The target was S-methyl-5'-thioadenosine phosphorylase.

Target sequence: MNAEVAIIGGTGVYDSDAFENVREVEVDTPFGKPSDRILIGEFEGRRVAFLPRHGRGHIYSPTHVPYRANIYALKELGVSRIISIAAVGSLKEEVKPLDIVIPDQIFDRTKHRRDTFFDDVVVHVGMAEPFCAELRDAAISVLKELGLSFHPRGTYVCIEGPQFSTKAESNVYRQLGFDIIGMTALPEAKLAREAEICYLTIATVTDYDVWKDEPVDVKTVLENAAKNEENVKKILRKLIPAIPEERECECRDALRFAITTSPDRITNEAREKLGIFLNKYL

Starting binder sequence: RPTAPEYRELVRDALLIIRMGDGYDRFSHLLANAPGGFSSSEVMAATRSDDGIEELADRAAARYAQ

Co-folded model of the target and the binder:
Amino acid sequence: MNAEVAIIGGTGVYDSDAFENVREVEVDTPFGKPSDRILIGEFEGRRVAFLPRHGRGHIYSPTHVPYRANIYALKELGVSRIISIAAVGSLKEEVKPLDIVIPDQIFDRTKHRRDTFFDDVVVHVGMAEPFCAELRDAAISVLKELGLSFHPRGTYVCIEGPQFSTKAESNVYRQLGFDIIGMTALPEAKLAREAEICYLTIATVTDYDVWKDEPVDVKTVLENAAKNEENVKKILRKLIPAIPEERECECRDALRFAITTSPDRITNEAREKLGIFLNKYL
Amino acid sequence: RPTAPEYRELVRDALLIIRMGDGYDRFSHLLANAPGGFSSSEVMAATRSDDGIEELADRAAARYAQ
């Protein structure tokens, strides 16, 4: 059971009308079980996996999402590209609710998350460009074609949560020049890099975080929730078939010069656990 | 302007999306702070079951019709 592309997001993003021949799979990993069973099917002519980040029933807070199990399981299914769908707050006046952001940078404010597969082998991956340029370019082209209001770059500050920021914190992030704020981009992007999987975030703006008082009536909140979901489904229907068959990005070979531990010092246990990432180089 | 039944369906559908989406915390927070809206506790309690969502949608439509 294989997939080329995975969508990670909430179950509201799952577009049953676009999926055909769907099967649920359980995947066990050395890092535990993923957030939920993974849905695999045909999506616009491609093999696509869908993984509900927080599990059905929203049972995982951002801190407790099993990020390592999730990315490992997707790698095991043959996934080479991840499209992450994430709701975010805005840190800038011009980045408005219902806008889409395609971030190009991440700032890490997390504290309690295991963020590497490589406990037993010394591996140093490059993270200067945490998102795949090819995926970002494809997403931006689709957004232009759809005529949606969007921002083609930005820095995502990823906070630990589960509390929202204080006003003081939110204002510091603004002074630092960050654009959007969420709780789930990391360690997901870092783990994807270690797995040599292309990673993209499509961020849906919901609010102005805590720095701007902008009362929004109930009807508008409900309409914006529905509209963000609708927009994501439109984006994915065009984006997924537009992803190139072959990768020309550096993501696919991120480990080529990153493994520091001598091959003869890598234990049999580590080779069994991490071989899916390392065997290409050993 | 939506009718009360149309508003009911908007509320129901949005609560389903909010419950299961990545924006659960953010939209729940917005609803709790909206003028004339739901409390945080109402949203959280309602979204624990399908029956709770239907009940809150019914109450919201009744308030709207007034």
């Amino acid at each position: 059971m294989n997939a080329e592309v995975a969508i990670i997001g909430g179950t509201g993003v799952y577009d049953s009308d676009a999926f055909e021949n769907v099967r649920e799979v359980e995947v066990d990993t050395p890092f535990g079980k993923p957030s939920d069973r993974i849905l695999i099917g045909e999506f616009e002519g491609r093999r696509v996996a869908f993984l509900p980040r927080h599990g059905r029933g929203h049972i995982y807070s951002p801190t407790h999402v099993p990020y390592r199990a999730n990315i490992y399981a997707l790698k095991e299914l043959g996934v080479s590209r991840i499209i992450s769908i994430a709701a975010v707050g805005s840190l800038k006046e011009e980045v408005k609710p219902l806008d889409i952001v395609i971030p190009d940078q991440i700032f890490d404010r997390t504290k309690h998350r295991r963020d590497t597969f490589f406990d037993d082998v010394v591996v140093h991956v490059g993270m200067a460009e945490p998102f795949c340029a090819e995926l970002r370019d494809a997403a931006i082209s689709v957004l232009k074609e759809l005529g949606l209001s969007f921002h083609p770059r930005g820095t995502y500050v990823c906070i630990e949560g589960p509390q929202f920021s204080t006003k003081a914190e939110s204002n510091v992030y603004r002074q630092l020049g960050f654009d959007i704020i969420g709780m789930t981009a990391l360690p997901e992007a870092k783990l994807a890099r270690e797995a040599e999987i292309c990673y993209l975030t499509i961020a849906t703006v919901t609010d102005y975080d805590v720095w701007k008082d902008e009362p929004v009536d109930v009807k508008t909140v409900l309409e914006n929730a529905a509209k963000n979901e609708e927009n994501v489904k439109k984006i994915l229907r065009k984006l997924i078939p537009a992803i190139p068959e072959e990768r020309e990005c550096e993501c696919r070979d991120a480990l080529r010069f990153a493994i520091t531990t001598s091959p003869d010092r890598i234990t049999n246990e580590a080779r069994e656990k991490l071989g899916i990432f390392l065997n290409k180089y050993l | 302007r939506p009718t009360a039944p149309e508003y009911r369906e908007l509320v129901r559908d949005a609560l389903l999306i909010i419950r299961m989406g990545d924006g659960y915390d953010r939209f729940s927070h917005l609803l709790a702070n909206a003028p004339g809206g739901f409390s945080s506790s109402e949203v959280m309690a309602a979204t624990r079951s399908d029956d709770g969502i239907e009940e809150l949608a019914d109450r919201a439509a009744a308030r709207y019709a007034q």

All structures and outcomes were computed predictions, and none was confirmed by experiment.

Step 1 put arginine in place of Met20, in the binder's first helix, and the variant's predicted affinity came out ahead of the starting design's. Methionine had rested against target Thr11, their backbones sharing a hydrogen bond. Arginine kept that bond, extended the backbone pairing to target Gly12 and formed a salt bridge with target Glu229. Its length and positive charge plausibly suited a site with an acid within reach. This variant became the baseline.

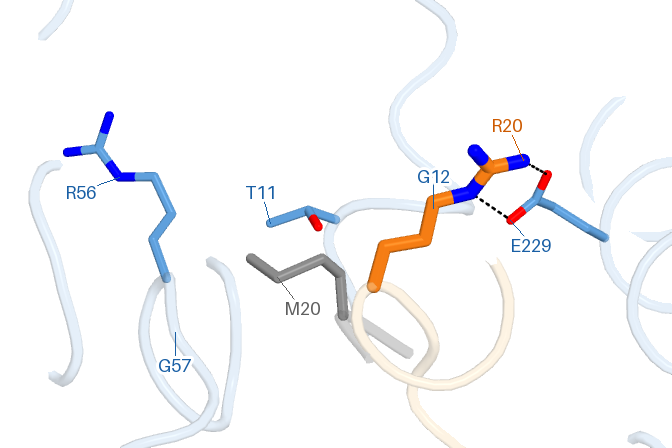
Arginine (orange) in place of Met20 (gray), with target residues in blue, including Thr11, Gly12 and Glu229. The close-ups each come from a single predicted structure, whose polar contacts are dashed; only those that persist from model to model count as bonds in the text.

When step 2 placed leucine in place of Phe27 and tryptophan in place of His29, both in the second helix, the complex was predicted to form less readily. Phe27 had lain against target Thr206, Asn224 and Ala225, and His29 against target Phe164. The variant could not be positioned reliably on the target, so there were no new contacts to explain the loss or separate the edits. The baseline stood.

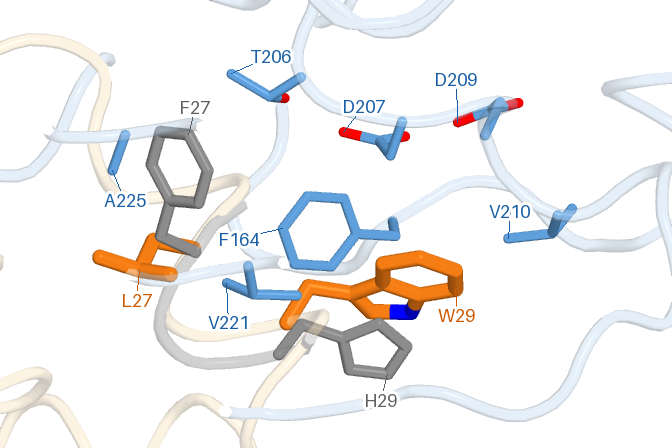
Leucine in place of Phe27 and tryptophan in place of His29, with target Phe164, Thr206 and Ala225.

With arginine in place of Asn33 and leucine in place of Pro35, late in the second helix, modelled affinity rose sharply in step 3. Asn33 had lacked a steady partner, and Pro35 had only grazed target Val216 and Asp217. Arg33 hydrogen-bonded to the backbone of target Glu214 and leaned on Val216, while Leu35 met target Val218. Longer reach and added hydrophobic contact could both have helped, though their shares were not separated. Both edits were carried forward.

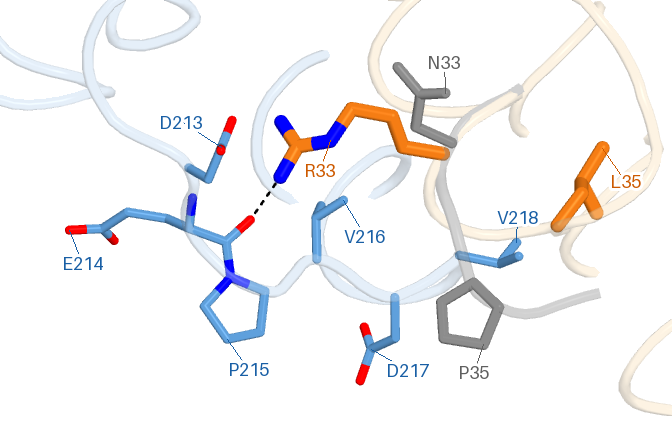
Arginine in place of Asn33 and leucine in place of Pro35, with target Asp213 through Val218.

The step 4 variant carried serine in place of Gly21, in the loop after the first helix, and leucine in place of Phe27; its computed affinity came out ahead of the baseline's. Ser21 retained glycine's backbone hydrogen bond to target His58. Leu27 kept only target Ala225 of the ring's partners, while binder Leu30 picked up target Thr206. These contacts did not clearly explain the gain, but leucine's acceptance here cast suspicion on the tryptophan in step 2. Both edits joined the baseline.

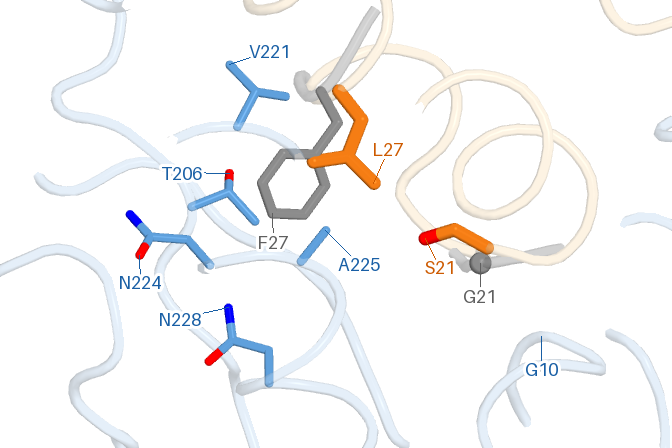
Leucine in place of Phe27 and serine in place of Gly21, with target Gly10, Thr206 and Ala225.

Given serine in place of Leu30 in step 5, the binder was expected to form its complex about as readily as before. From the middle of the second helix, leucine had touched target Thr206, Asp207 and Val221, whereas the small, polar serine reached only Val221. Leucine's extra packing apparently contributed little. The edit was not kept.

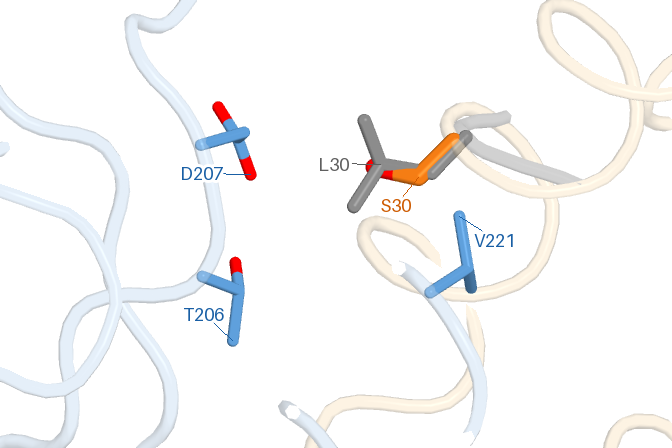
Serine in place of Leu30, with target Thr206, Asp207 and Val221.

In step 6, with leucine in place of Ala14 in the first helix and phenylalanine in place of Tyr24 in the second, predicted affinity stayed about where it was. Leu14 settled against target Val221 and Leu222, where alanine had only brushed Leu222, but binder Ile17 lost that same leucine, perhaps an even trade. Phe24, lacking the hydroxyl, held target His58 and let go of His54. Neither edit was retained.

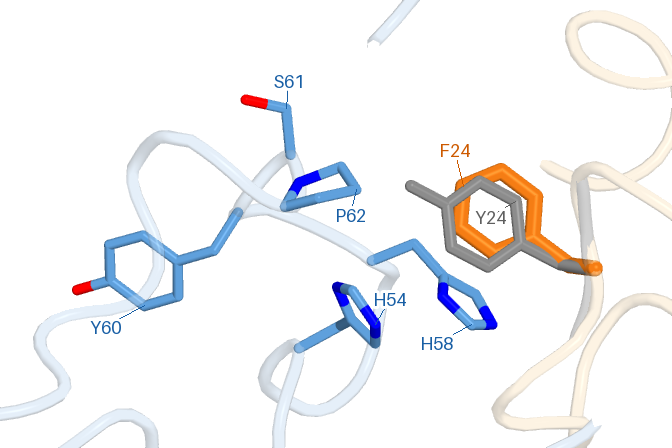
Phenylalanine in place of Tyr24, with target residues including His54 and His58.

Step 7 combined leucine in place of Ile18, in the first helix, with methionine in place of Ala34, in the second, and modelled affinity came out far behind the baseline's. Either residue at binder position 18 only skimmed target His58. Ala34 had fitted against target Val216, Asp217 and Val218, and methionine lost Val218. The longer side chain may have been too large for that close approach, although it was not tested alone. Both edits were dropped.

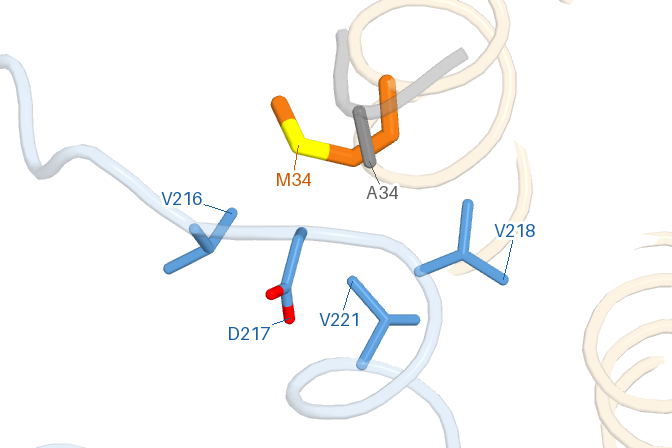
Methionine in place of Ala34, with target Val216, Asp217, Val218 and Val221.

When the binder took threonine in place of Arg19 and arginine in place of Leu31 in step 8, the complex was predicted to form much less readily. Arg19, in the first helix, had made a backbone hydrogen bond to target His58; Leu31, in the second, had covered target Val218. No dependable bound arrangement emerged for the variant. A charge facing valine, or threonine's poor fit to a helix, might have been responsible. The baseline was unchanged.

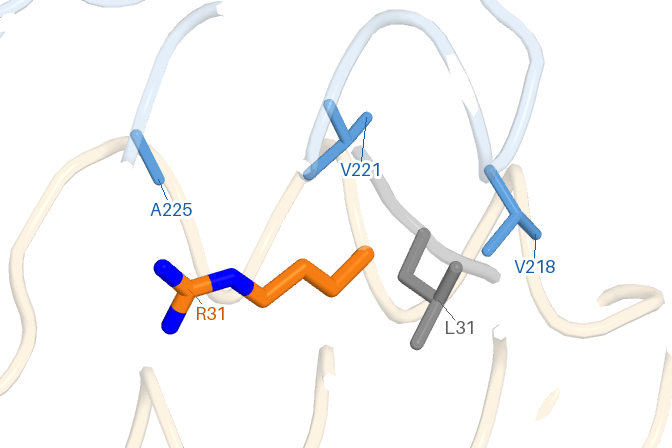
Arginine in place of Leu31, with target Val218, Val221 and Ala225.

With arginine in place of His29 in step 9, computed affinity held roughly steady. Like histidine, arginine lay against target Phe164 from the second helix, and it added a hydrogen bond to the backbone of target Asp209. That bond may only have repaid the cost of ordering a flexible side chain. His29 stayed.

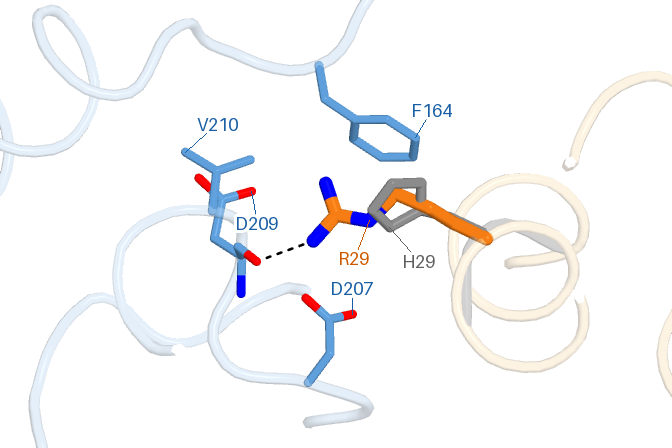
Arginine in place of His29, with target Phe164, Asp207, Asp209 and Val210.

The step 10 variant had proline in place of Arg26, in the second helix, and its predicted affinity came out behind the baseline's. Arginine had contacted target Val88 and Phe164 and formed salt bridges with Asp207 and Asp209. Proline kept only Phe164. Losing the charge pairing was a likely cause, though proline also lacks the backbone hydrogen that supports a helix. The edit was set aside.

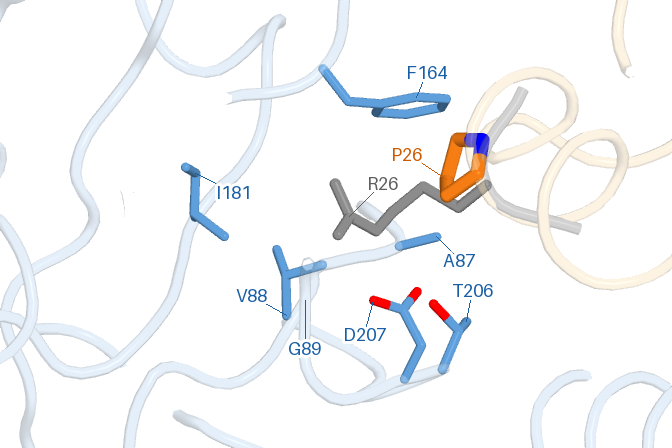
Proline in place of Arg26, with target residues including Val88, Phe164 and Asp207.

Once step 11 put tyrosine in place of both Val11 and Ile18, in the first helix, the complex was expected to form far less readily. Tyr11 met target Val218 as valine had, and Tyr18 remained at the fringe of target His58. Binder Leu31, however, shifted from target Val218 to Val221. The bulky rings may have disturbed how the helices sat together, but the contacts did not account for so large a loss. Neither edit was kept.

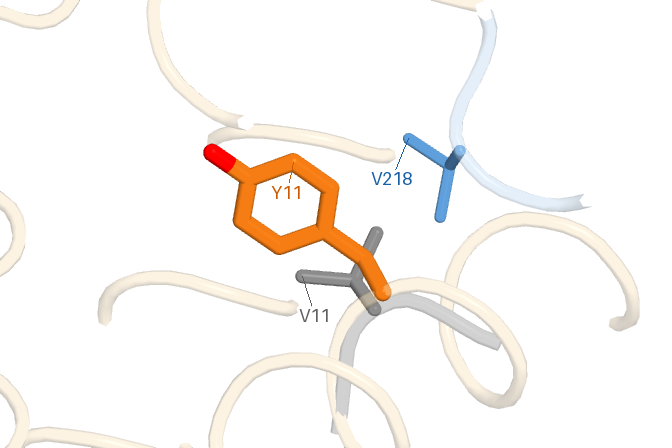
Tyrosine in place of Val11, with target Val218.

With tyrosine in place of Ile17 in step 12, modelled affinity remained about the same. From the first helix, isoleucine had spanned Leu222, Ala225 and Ala226 on a target helix. Tyrosine preserved those contacts and also reached Glu229, suggesting room for a ring but little reward for it. The baseline kept Ile17.

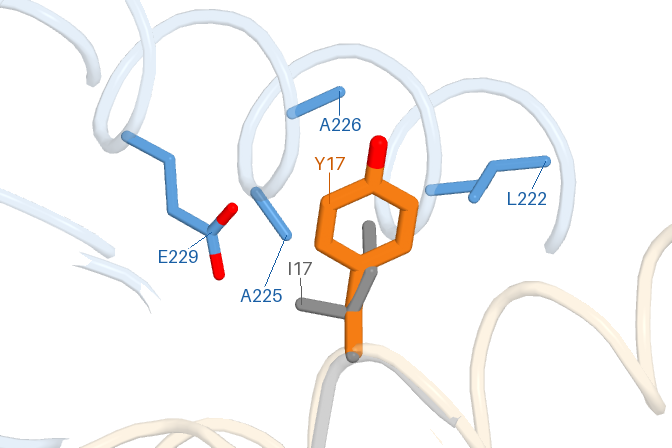
Tyrosine in place of Ile17, with target Leu222, Ala225, Ala226 and Glu229.

Step 13 paired leucine in place of Ala14 with aspartate in place of Glu55, in the fourth helix, and computed affinity came out about even with the baseline's. Neither acid had a lasting target contact. As in step 6, Leu14 gained target Val221 and Leu222 while binder Ile17 lost Leu222, so the added bulk again seemed merely to redistribute packing. Both edits were left out.

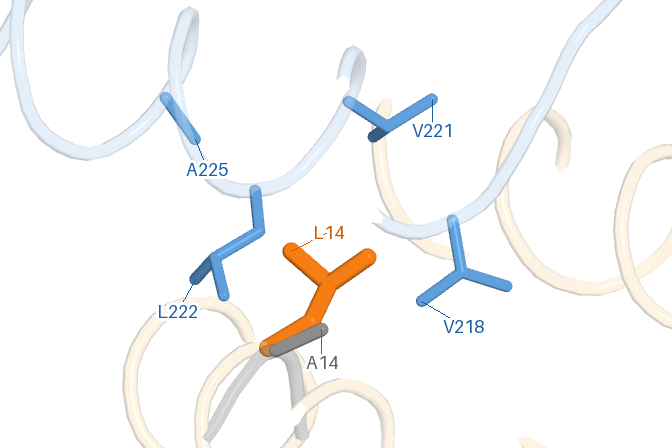
Leucine in place of Ala14, with target Val218, Val221, Leu222 and Ala225.

When step 14 introduced lysine in place of Arg20, the complex was predicted to form about as readily as the baseline's. Lysine preserved the backbone hydrogen bonds to target Thr11 and Gly12 but lost the salt bridge to Glu229. This suggested that the gain in step 1 owed more to backbone pairing, or to positive charge generally, than to that particular bridge. Arg20 remained.

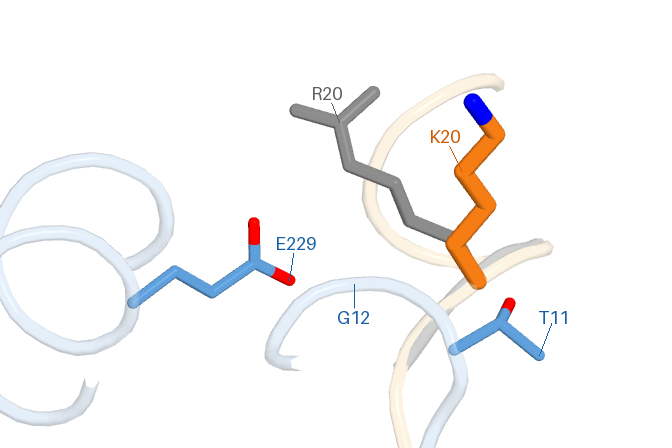
Lysine in place of Arg20, with target Thr11, Gly12 and Glu229.

With glutamine in place of Arg33 and proline in place of Ala34 in step 15, predicted affinity fell steeply. Gln33 lost arginine's hold on target Glu214 and Val216, and Pro34 kept target Val218 but not Val216 or Asp217. Binder Tyr7, Leu10 and Val11 also lost their target contacts. Release of the target loop, distortion of the second helix by proline, or both could have shifted the binder. The edits were discarded.

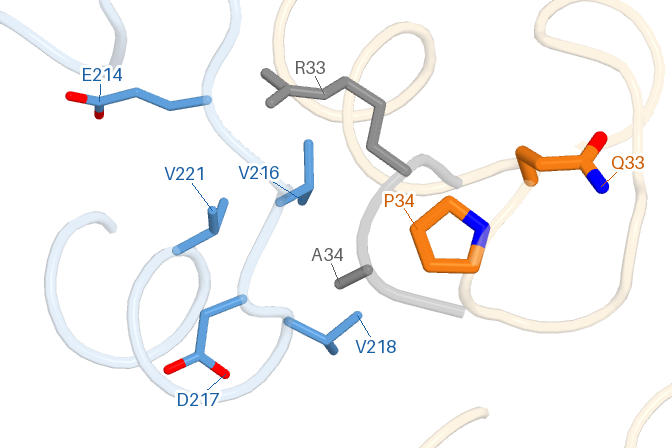
Glutamine in place of Arg33 and proline in place of Ala34, with target Glu214, Val216, Asp217 and Val218.

The best design overall was the step 4 variant, which carried Arg20, Ser21, Leu27, Arg33 and Leu35 and stood far ahead of the start in predicted affinity.

Its sequence: RPTAPEYRELVRDALLIIRRSDGYDRLSHLLARALGGFSSSEVMAATRSDDGIEELADRAAARYAQ

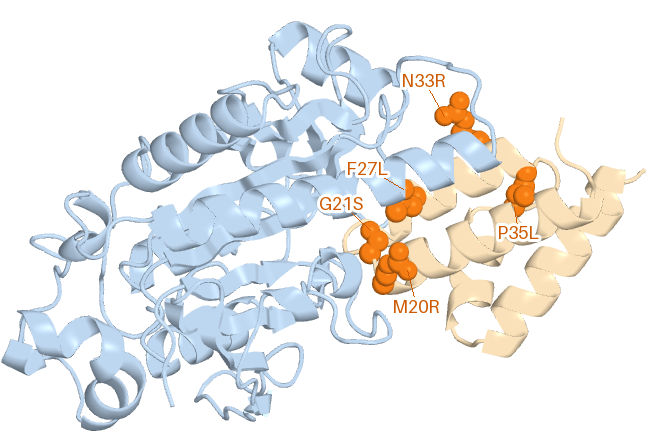
The whole final complex, with the target pale blue, the binder pale orange and side chains that differ from the start as orange spheres.

The predictions favored a long, positive side chain at binder position 20, its backbone paired with target Thr11 and Gly12, and arginine at position 26, facing target Asp207 and Asp209. Along target Glu214 to Val218, they favored binder Arg33, a small Ala34 and hydrophobic Leu35 together, with aliphatic Val11 and Leu31 also gathered around Val218. Binder Ser21 and Leu27 were favored as a pair. Binder positions 14, 17, 24 and 30 tolerated substitutions without benefit, as did position 29 with arginine, so extra contacts alone were no guide to improvement. The predictions argued against proline at position 26 and, on the weaker evidence of paired edits, against tryptophan at 29, charge at 31, methionine or proline at 34, and tyrosines at 11 and 18.